# Side-chain edits in a minibinder against a nucleotidyltransferase domain-containing protein

The site on this nucleotidyltransferase domain-containing protein posed a mixed chemical problem. A binder had to cover helices rich in aromatic and aliphatic side chains while also accommodating a cluster of aspartates, whose charges are costly to bury without a partner. All structures and binding effects described here were computed, and none has been tested by experiment.

Target sequence: MLNNRWVDRMMRIREIKKIAGELKKIKEIKAVYLFGSYAMGTATPMSDIDVCVVVERDISDDKKADIVSLSSDRIDVSMFWDLPIFIRHRVLKDGKILFERDEGFLNSVRVLTLREYFDFKPMIERFSEVYFGDKEWIERR

Starting minibinder: MEVTEEDKEIVKSLKQLAKKQGITKEIPEDQLVAAAKMYKFLVAKSGDSPFIKRRFLRFLLNNFVAQ

This is the structural model for those sequences.
């Protein structure tokens, strides 16, 4: 008889693999990242699975709706370009690729996101200094 | 640092979300206020969607508050 923690872990792995497989059927999707607590290893049994979908910016609203509708009670599907730059940066930095379809496109997304982040970074540093007493505090986490 | 009524409402949302996520660790109030101000700063131009709000608050909770 398997204990409940082992069963819960196997169910989460199956859920991640299942959503990745469903997303892989959508040709417009260039890459999918796991991010958040499951990517960082800090998930609890109550944690949602965070999945981020990378597409071209000009994807239609109908396709975005189709993709986001794959969310469930336990799985949150986010469109990469709808996230704030700070979070987009963290997805690329700390997330784990579930699959990628177009490495050249994904490399261009990384470069673009890094440029946007560096334009935003002075504001992050000011916020970090004001609220945590250390301009690098937020970035070291 | 001034704690606004909007900050207090976001702090309440963070506490409710922490409870729903099974976080039992006591979270210092100043960290909750900082997360509320960070939320406002990060989403100022993203639009007002309950789905997006919950996602950002959960991200902040898990990465900057309830470590």
């Amino acid at each position: 008889m398997l204990n409940n923690r082992w069963v819960d872990r196997m169910m989460r792995i199956r859920e991640i693999k299942k959503i990745a497989g469903e997303l892989k059927k959508i040709k417009e999707i260039k890459a999918v990242y796991l991010f958040g607590s499951y990517a960082m290893g800090t998930a609890t049994p109550m944690s949602d699975i965070d999945v981020c979908v990378v597409v071209e910016r000009d994807i239609s609203d109908d396709k975005k709706a189709d993709i986001v509708s794959l969310s469930s009670d336990r799985i949150d599907v986010s469109m990469f370009w709808d996230l704030p730059i700070f979070i987009r940066h963290r997805v690329l930095k700390d997330g784990k690729i579930l699959f990628e379809r177009d490495e050249g496109f994904l490399n261009s997304v990384r470069v673009l996101t890094l440029r946007e982040y560096f334009d935003f970074k002075p504001m992050i540093e000011r916020f970090s200094e004001v609220y945590f007493g250390d301009k690098e505090w937020i970035e070291r986490r | 640092m001034e704690v606004t009524e909007e900050d207090k409402e976001i702090v309440k949302s963070l506490k409710q979300l922490a409870k729903k996520q099974g976080i039992t660790k006591e979270i210092p109030e100043d960290q909750l206020v900082a997360a509320a101000k960070m939320y406002k700063f990060l989403v100022a131009k993203s639009g007002d969607s309950p789905f997006i709000k919950r996602r950002f608050l959960r991200f902040l909770l898990n990465n900057f508050v309830a470590q």

In the starting model, helix 2 of the 67-residue binder lay against target Phe120, Phe127 and Phe132, while helix 3 spanned target Asp48, Asp50, Asp76, Phe86 and Trp137. Edits refer to binder positions, and each variant was compared with the parent, the best design up to that point.

## 1. F64L

The predicted effect of F64L was strongly positive. In helix 3, Phe64 had contacted target Phe86, Trp137 and Arg141, whereas leucine kept only Trp137. Binder Met38 also shifted from target Ile138 to Ile124 and Trp137, suggesting that the smaller side chain let neighboring hydrophobic groups settle differently. This variant became the parent.

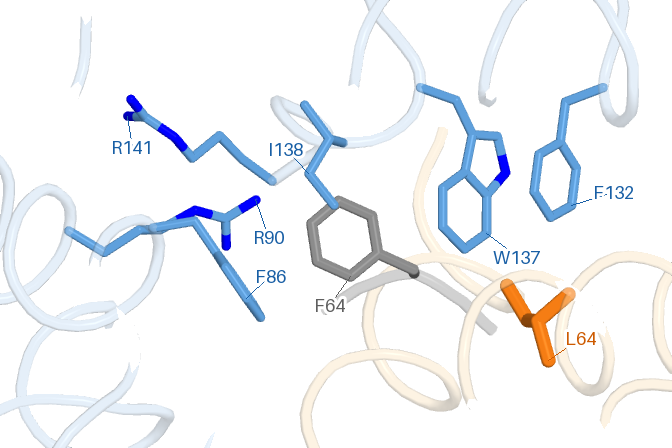
F64L, with the old side chain gray, the new one orange, and target residues including Phe86, Trp137 and Arg141 blue. Here and below, any dashes link polar atoms that lie close in one sampled model; the description keeps to bonds found in a majority of the models.

## 2. K20R

K20R left predicted binding essentially unchanged. Lys20 in helix 1 only grazed target Met46, and arginine added an equally marginal approach to target Asp73 without forming a salt bridge. The parent was kept.

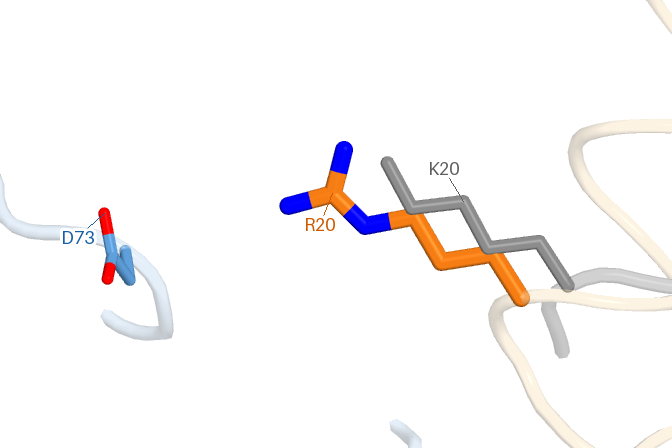
K20R beside target Asp73.

## 3. F59V

With F59V, the predicted effect was neutral. Phe59 in helix 3 had rested against target Phe86, Arg90 and Ile138, while valine reached only Phe86. Gains elsewhere, including binder Leu42 against target Ile124, may have offset the missing ring. The edit was not retained.

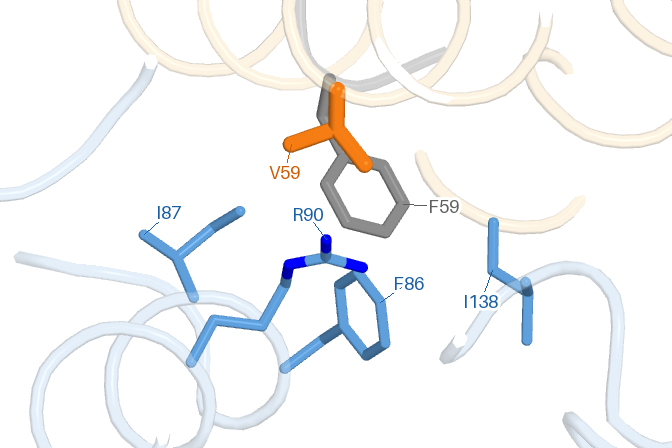
F59V among target Phe86, Ile87, Arg90 and Ile138.

## 4. M1F

The M1F variant was expected to bind about as well as the parent. At the binder's N-terminus, phenylalanine kept methionine's contact with target Tyr131 and added Val130. Extra packing may be worth little on a potentially mobile chain end, and Met1 stayed.

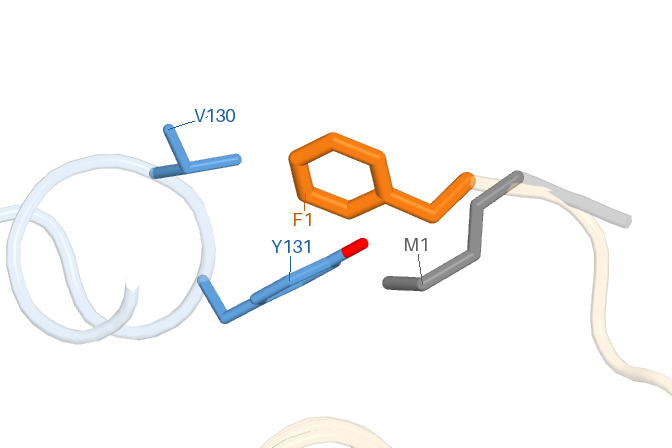
M1F next to target Val130 and Tyr131.

## 5. R58H/Q67W

Together, R58H/Q67W made no appreciable difference to predicted binding. Arg58 in helix 3 had formed salt bridges with target Asp50 and Asp76; the shorter, mostly uncharged histidine merely brushed Asp48. At the binder's C-terminus, tryptophan lay against target Arg140, which glutamine had scarcely reached. A loss and a gain may have cancelled, and neither edit was kept.

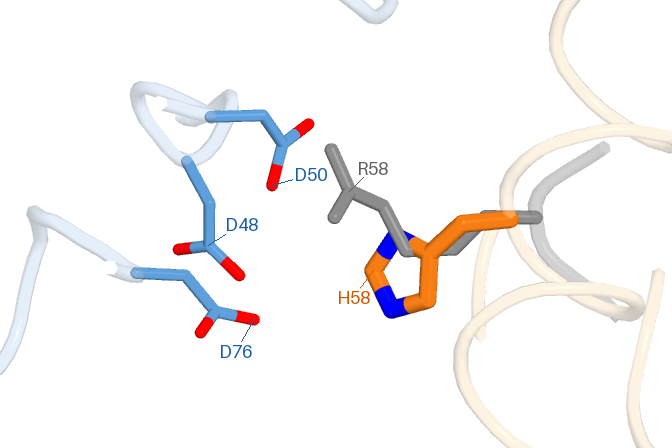
R58H facing target Asp48, Asp50 and Asp76.

## 6. Q21A/A34L

Q21A/A34L was expected to be a weaker binder and was set aside. In helix 1, Ala21 made a backbone hydrogen bond to target Thr44, replacing glutamine's faint contacts. In helix 2, Leu34 kept alanine's contact with target Phe132 but lost Tyr131, and binder Asn63 disengaged from target Trp137 and Ile138. Leucine may have crowded a close approach, although neither edit was tested alone.

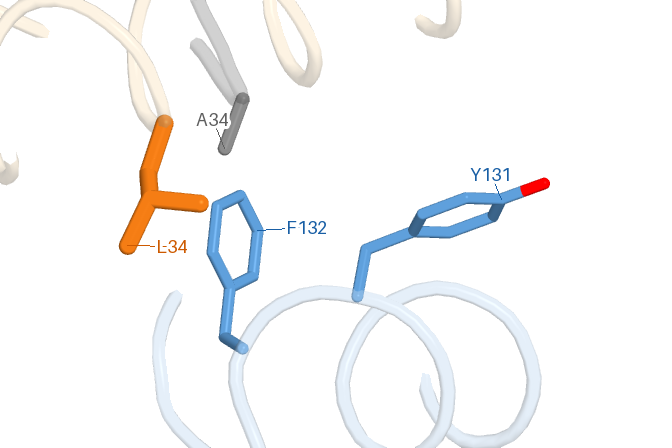
A34L beside target Tyr131 and Phe132.

## 7. K37W/F59Y

For K37W/F59Y, the predicted effect was negative. Trp37 in helix 2 added target Phe127 to lysine's Tyr131 contact, but binder Met1 lost its hold on that tyrosine. Binder Tyr59 traded target Phe86 for Ile87 and hydrogen-bonded to Arg90 and the Ile138 backbone. Displacing Met1 or burying a hydroxyl could have outweighed these gains. Both edits were dropped.

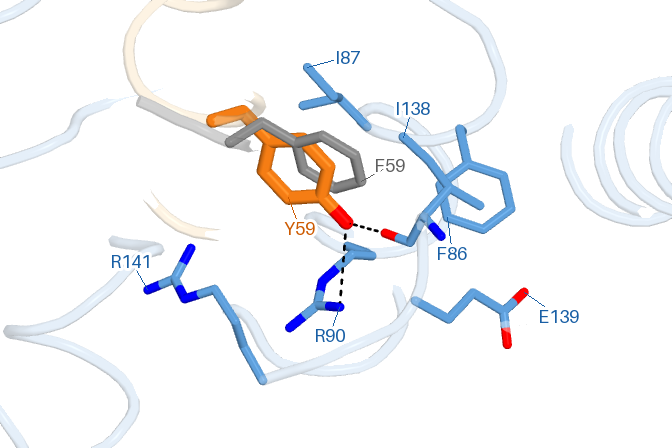
F59Y with target residues including Phe86, Ile87, Arg90 and Ile138.

## 8. A35V/K37Y

A35V/K37Y had a negative predicted effect, leaving the parent in place. In helix 2, Val35 met target Phe132 and Trp137, where alanine had only skimmed Phe132. Binder Tyr37 reached target Phe127 and Tyr131, and binder Met1 again lost its contact. The repetition suggested a cost for aromatic residues at position 37, though each came with another edit.

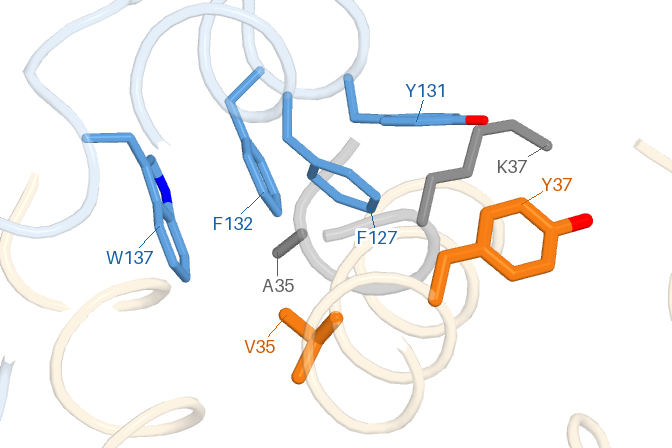
K37Y and A35V near target Phe127, Tyr131, Phe132 and Trp137.

## 9. L60Y/A66Q

The L60Y/A66Q variant was expected to be a much weaker binder and was discarded. In the parent's helix 3, Leu60 contacted target Trp137 and Ala66 contacted target Arg140. Both replacements were larger and more polar, but the variant could not be placed reliably on the target, so no contacts could explain the decline.

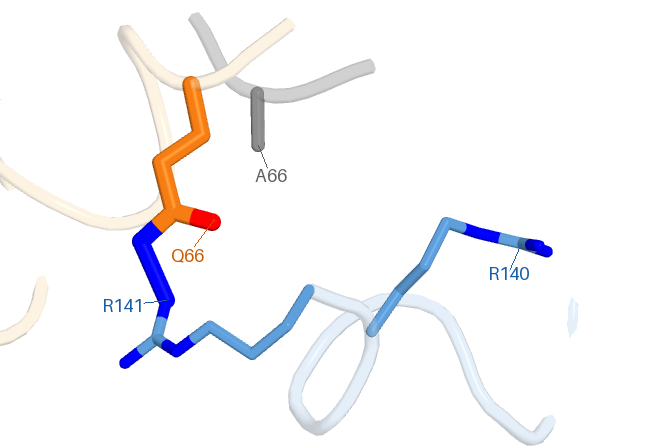
A66Q with target Arg140 and Arg141.

## 10. M38I

The predicted effect of M38I was negative. Met38 in helix 2 had stretched across target Ile124, Phe127, Ser128, Phe132 and Trp137. Isoleucine gave up Ile124, Phe127 and Ser128 for Tyr131 and Ile138, while binder Leu60 lost target Trp137. A flexible, unbranched chain probably followed this surface better, and methionine was kept.

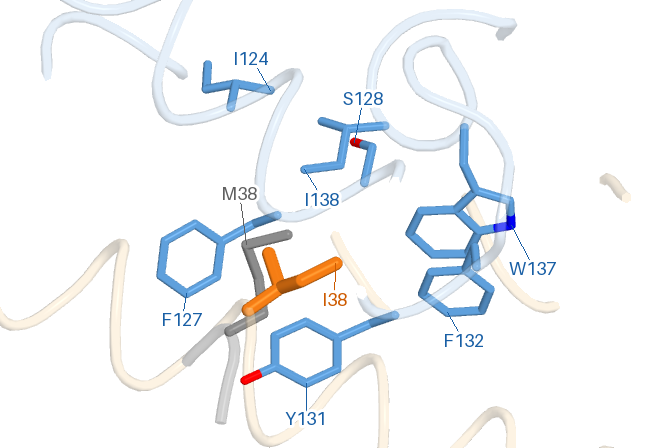
M38I among target residues including Ile124, Phe127, Phe132 and Trp137.

## 11. K45R

K45R was neutral for predicted binding and was not adopted. Lys45 in helix 2 lay along target Phe120 and Met123, and arginine retained only Met123. These nonpolar neighbors offered no obvious partner for a guanidinium group.

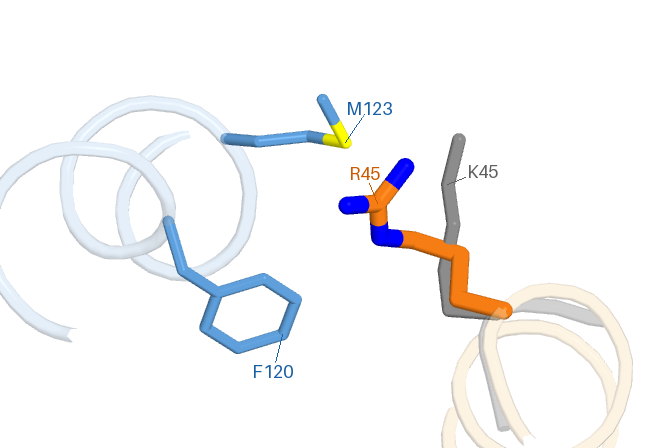
K45R beside target Phe120 and Met123.

## 12. K45E

Reversing the charge with K45E produced no clear predicted change. Glutamate kept target Phe120 and lost Met123. The similar results for lysine, arginine and glutamate suggested that charge mattered little here, with their methylene groups supplying the packing. Lys45 remained.

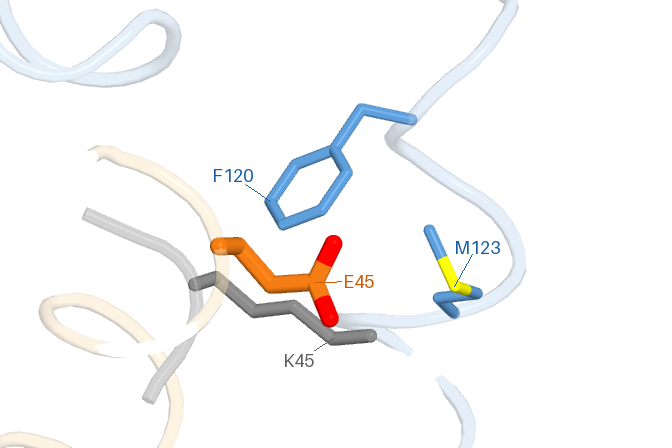
K45E beside target Phe120 and Met123.

## 13. Q21R

Q21R was expected to be neither a stronger nor a weaker binder. Gln21 had made only glancing contact with target Thr44 and Met46, and arginine found no consistent partner, presumably remaining in solvent. The parent was unchanged.

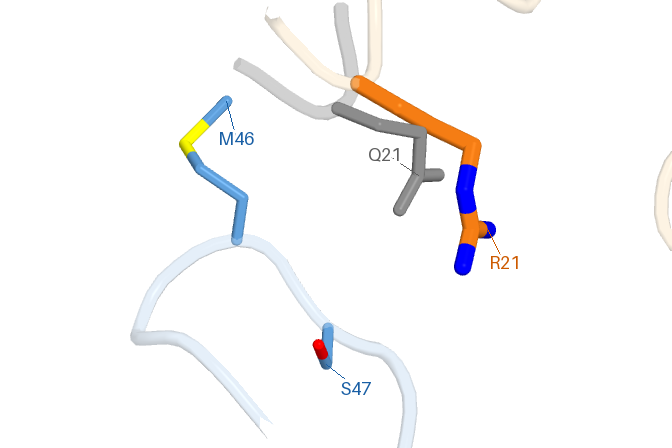
Q21R near target Met46 and Ser47.

## 14. R58K

R58K had a positive predicted effect. Arginine had paired with target Asp50 and Asp76; lysine kept these salt bridges and added Asp48, which binder Arg54 released. Binder Gln21 also gained hydrogen bonds to target Thr44 and the Asp48 backbone. Since the histidine-containing variant had been tolerated, the benefit probably reflected the fit of lysine's compact ammonium group more than charge alone. This variant became the parent.

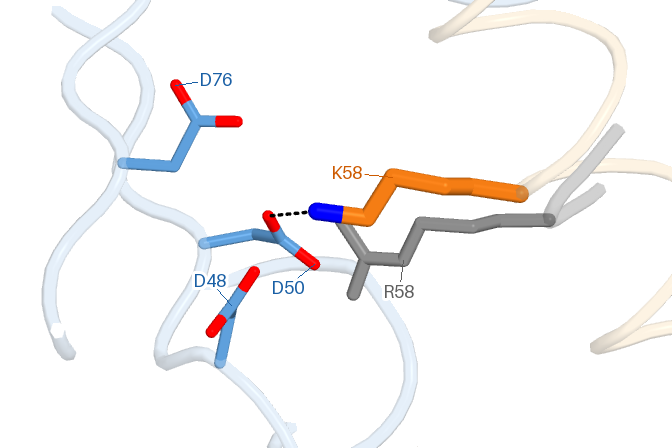
R58K facing target Asp48, Asp50 and Asp76.

## 15. F51L

Predicted binding held steady with F51L. Phe51 in helix 3 had touched target Asp82 and Leu83, whereas leucine reached only Asp82, and binder Ser46 lost target Pro84. These contacts apparently contributed little. The edit was not carried forward.

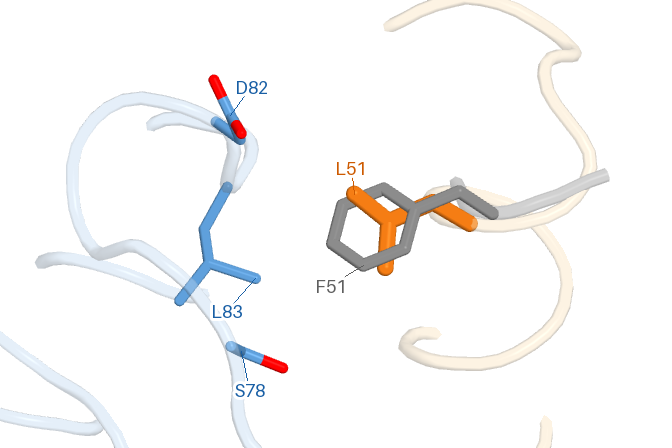
F51L near target Ser78, Asp82 and Leu83.

## 16. N63E

The N63E variant was expected to be a stronger binder. Asn63 in helix 3 had hydrogen-bonded to target Arg90 and the Ile138 backbone. Glutamate gave up the backbone bond but formed a salt bridge with Arg90 and stayed against target Trp137. The charge pairing plausibly explained the gain, and this variant became the parent.

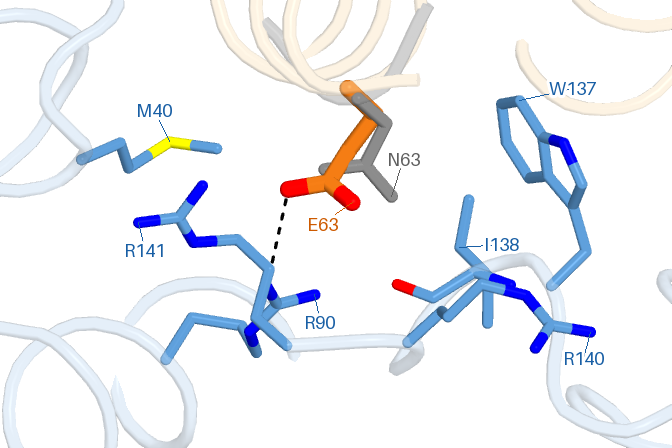
N63E with target residues including Arg90, Trp137 and Ile138.

## 17. F56I/E63N

For F56I/E63N, the predicted effect was large and positive, making it the parent. Phe56 in helix 3 had contacted target Pro84, Phe86 and Ile87, while isoleucine touched only Phe86. Binder Asn63 exchanged the salt bridge for its earlier hydrogen bonds, and binder Met38, Phe41 and Phe51 gained target Tyr131, Phe120 and Ser78, respectively.

Because position 63 had reverted, this design differed from the lower-ranked variant 14 only by F56I. That comparison credited isoleucine, whose smaller size may have let both helices seat better. Glu63 was never tested alongside it.

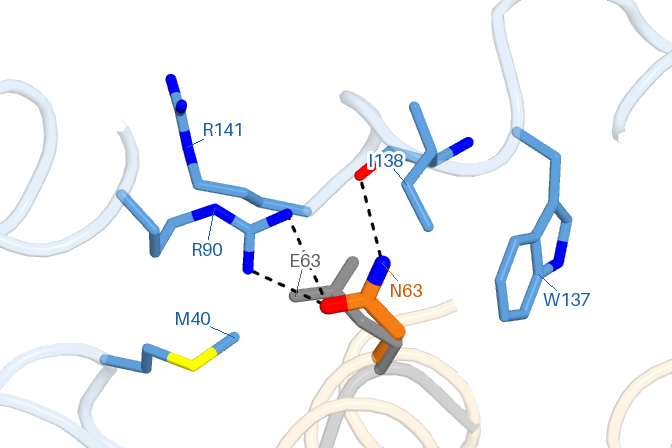
E63N with target residues including Arg90, Trp137 and Ile138.

## 18. F41I

F41I had a negligible predicted effect and was not kept. Phe41 in helix 2 covered target Phe120, Met123, Ile124 and Phe127. Isoleucine retained Met123 and Phe127, which apparently provided enough hydrophobic contact.

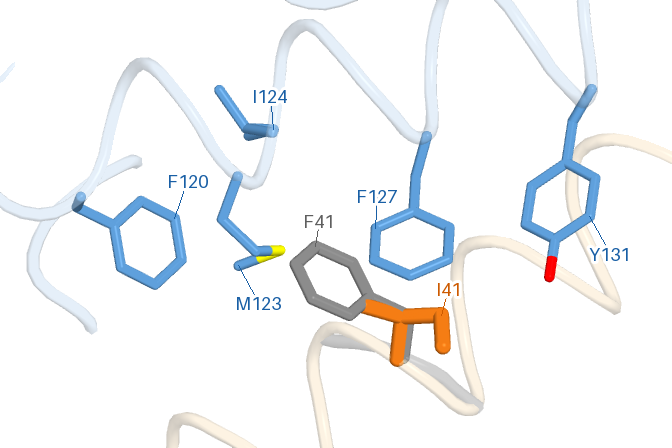
F41I among target Phe120, Met123, Ile124, Phe127 and Tyr131.

## The resulting design

Variant 17 ranked best overall, carrying F56I/R58K/F64L relative to the start. It was expected to be a much stronger binder than the starting design, and its interface was modeled with confidence.

Final sequence: MEVTEEDKEIVKSLKQLAKKQGITKEIPEDQLVAAAKMYKFLVAKSGDSPFIKRRILKFLLNNLVAQ

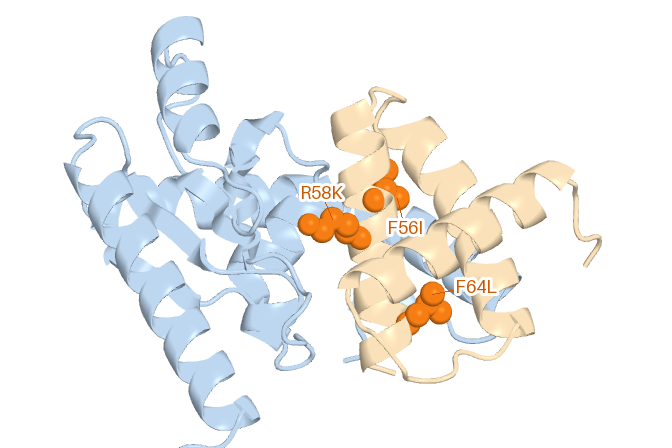
The final complex, with the target pale blue, the binder pale orange, and the side chains changed by F56I/R58K/F64L as orange spheres.

## What the target wanted from a binder

On binder helix 3, the predictions favored medium-sized aliphatic side chains against the target's aromatics: Ile56 on target Phe86 and Leu64 on target Trp137. Each outperformed a phenylalanine that touched more of the target. They also favored Lys58 within the target's Asp48, Asp50 and Asp76 cluster, and a polar partner for target Arg90 at position 63, where glutamate won the direct comparison but the best design carried asparagine.

On binder helix 2, flexible Met38 was preferred to isoleucine against target Phe127 and Phe132. Binder positions 41, 51 and 59 tolerated smaller hydrophobic residues, while the single edits at 1, 20, 21 and 45 made little difference. The predictions argued against aromatics at 37 and added bulk at 34, 35, 59, 60 or 66, although these cautions rested on paired edits.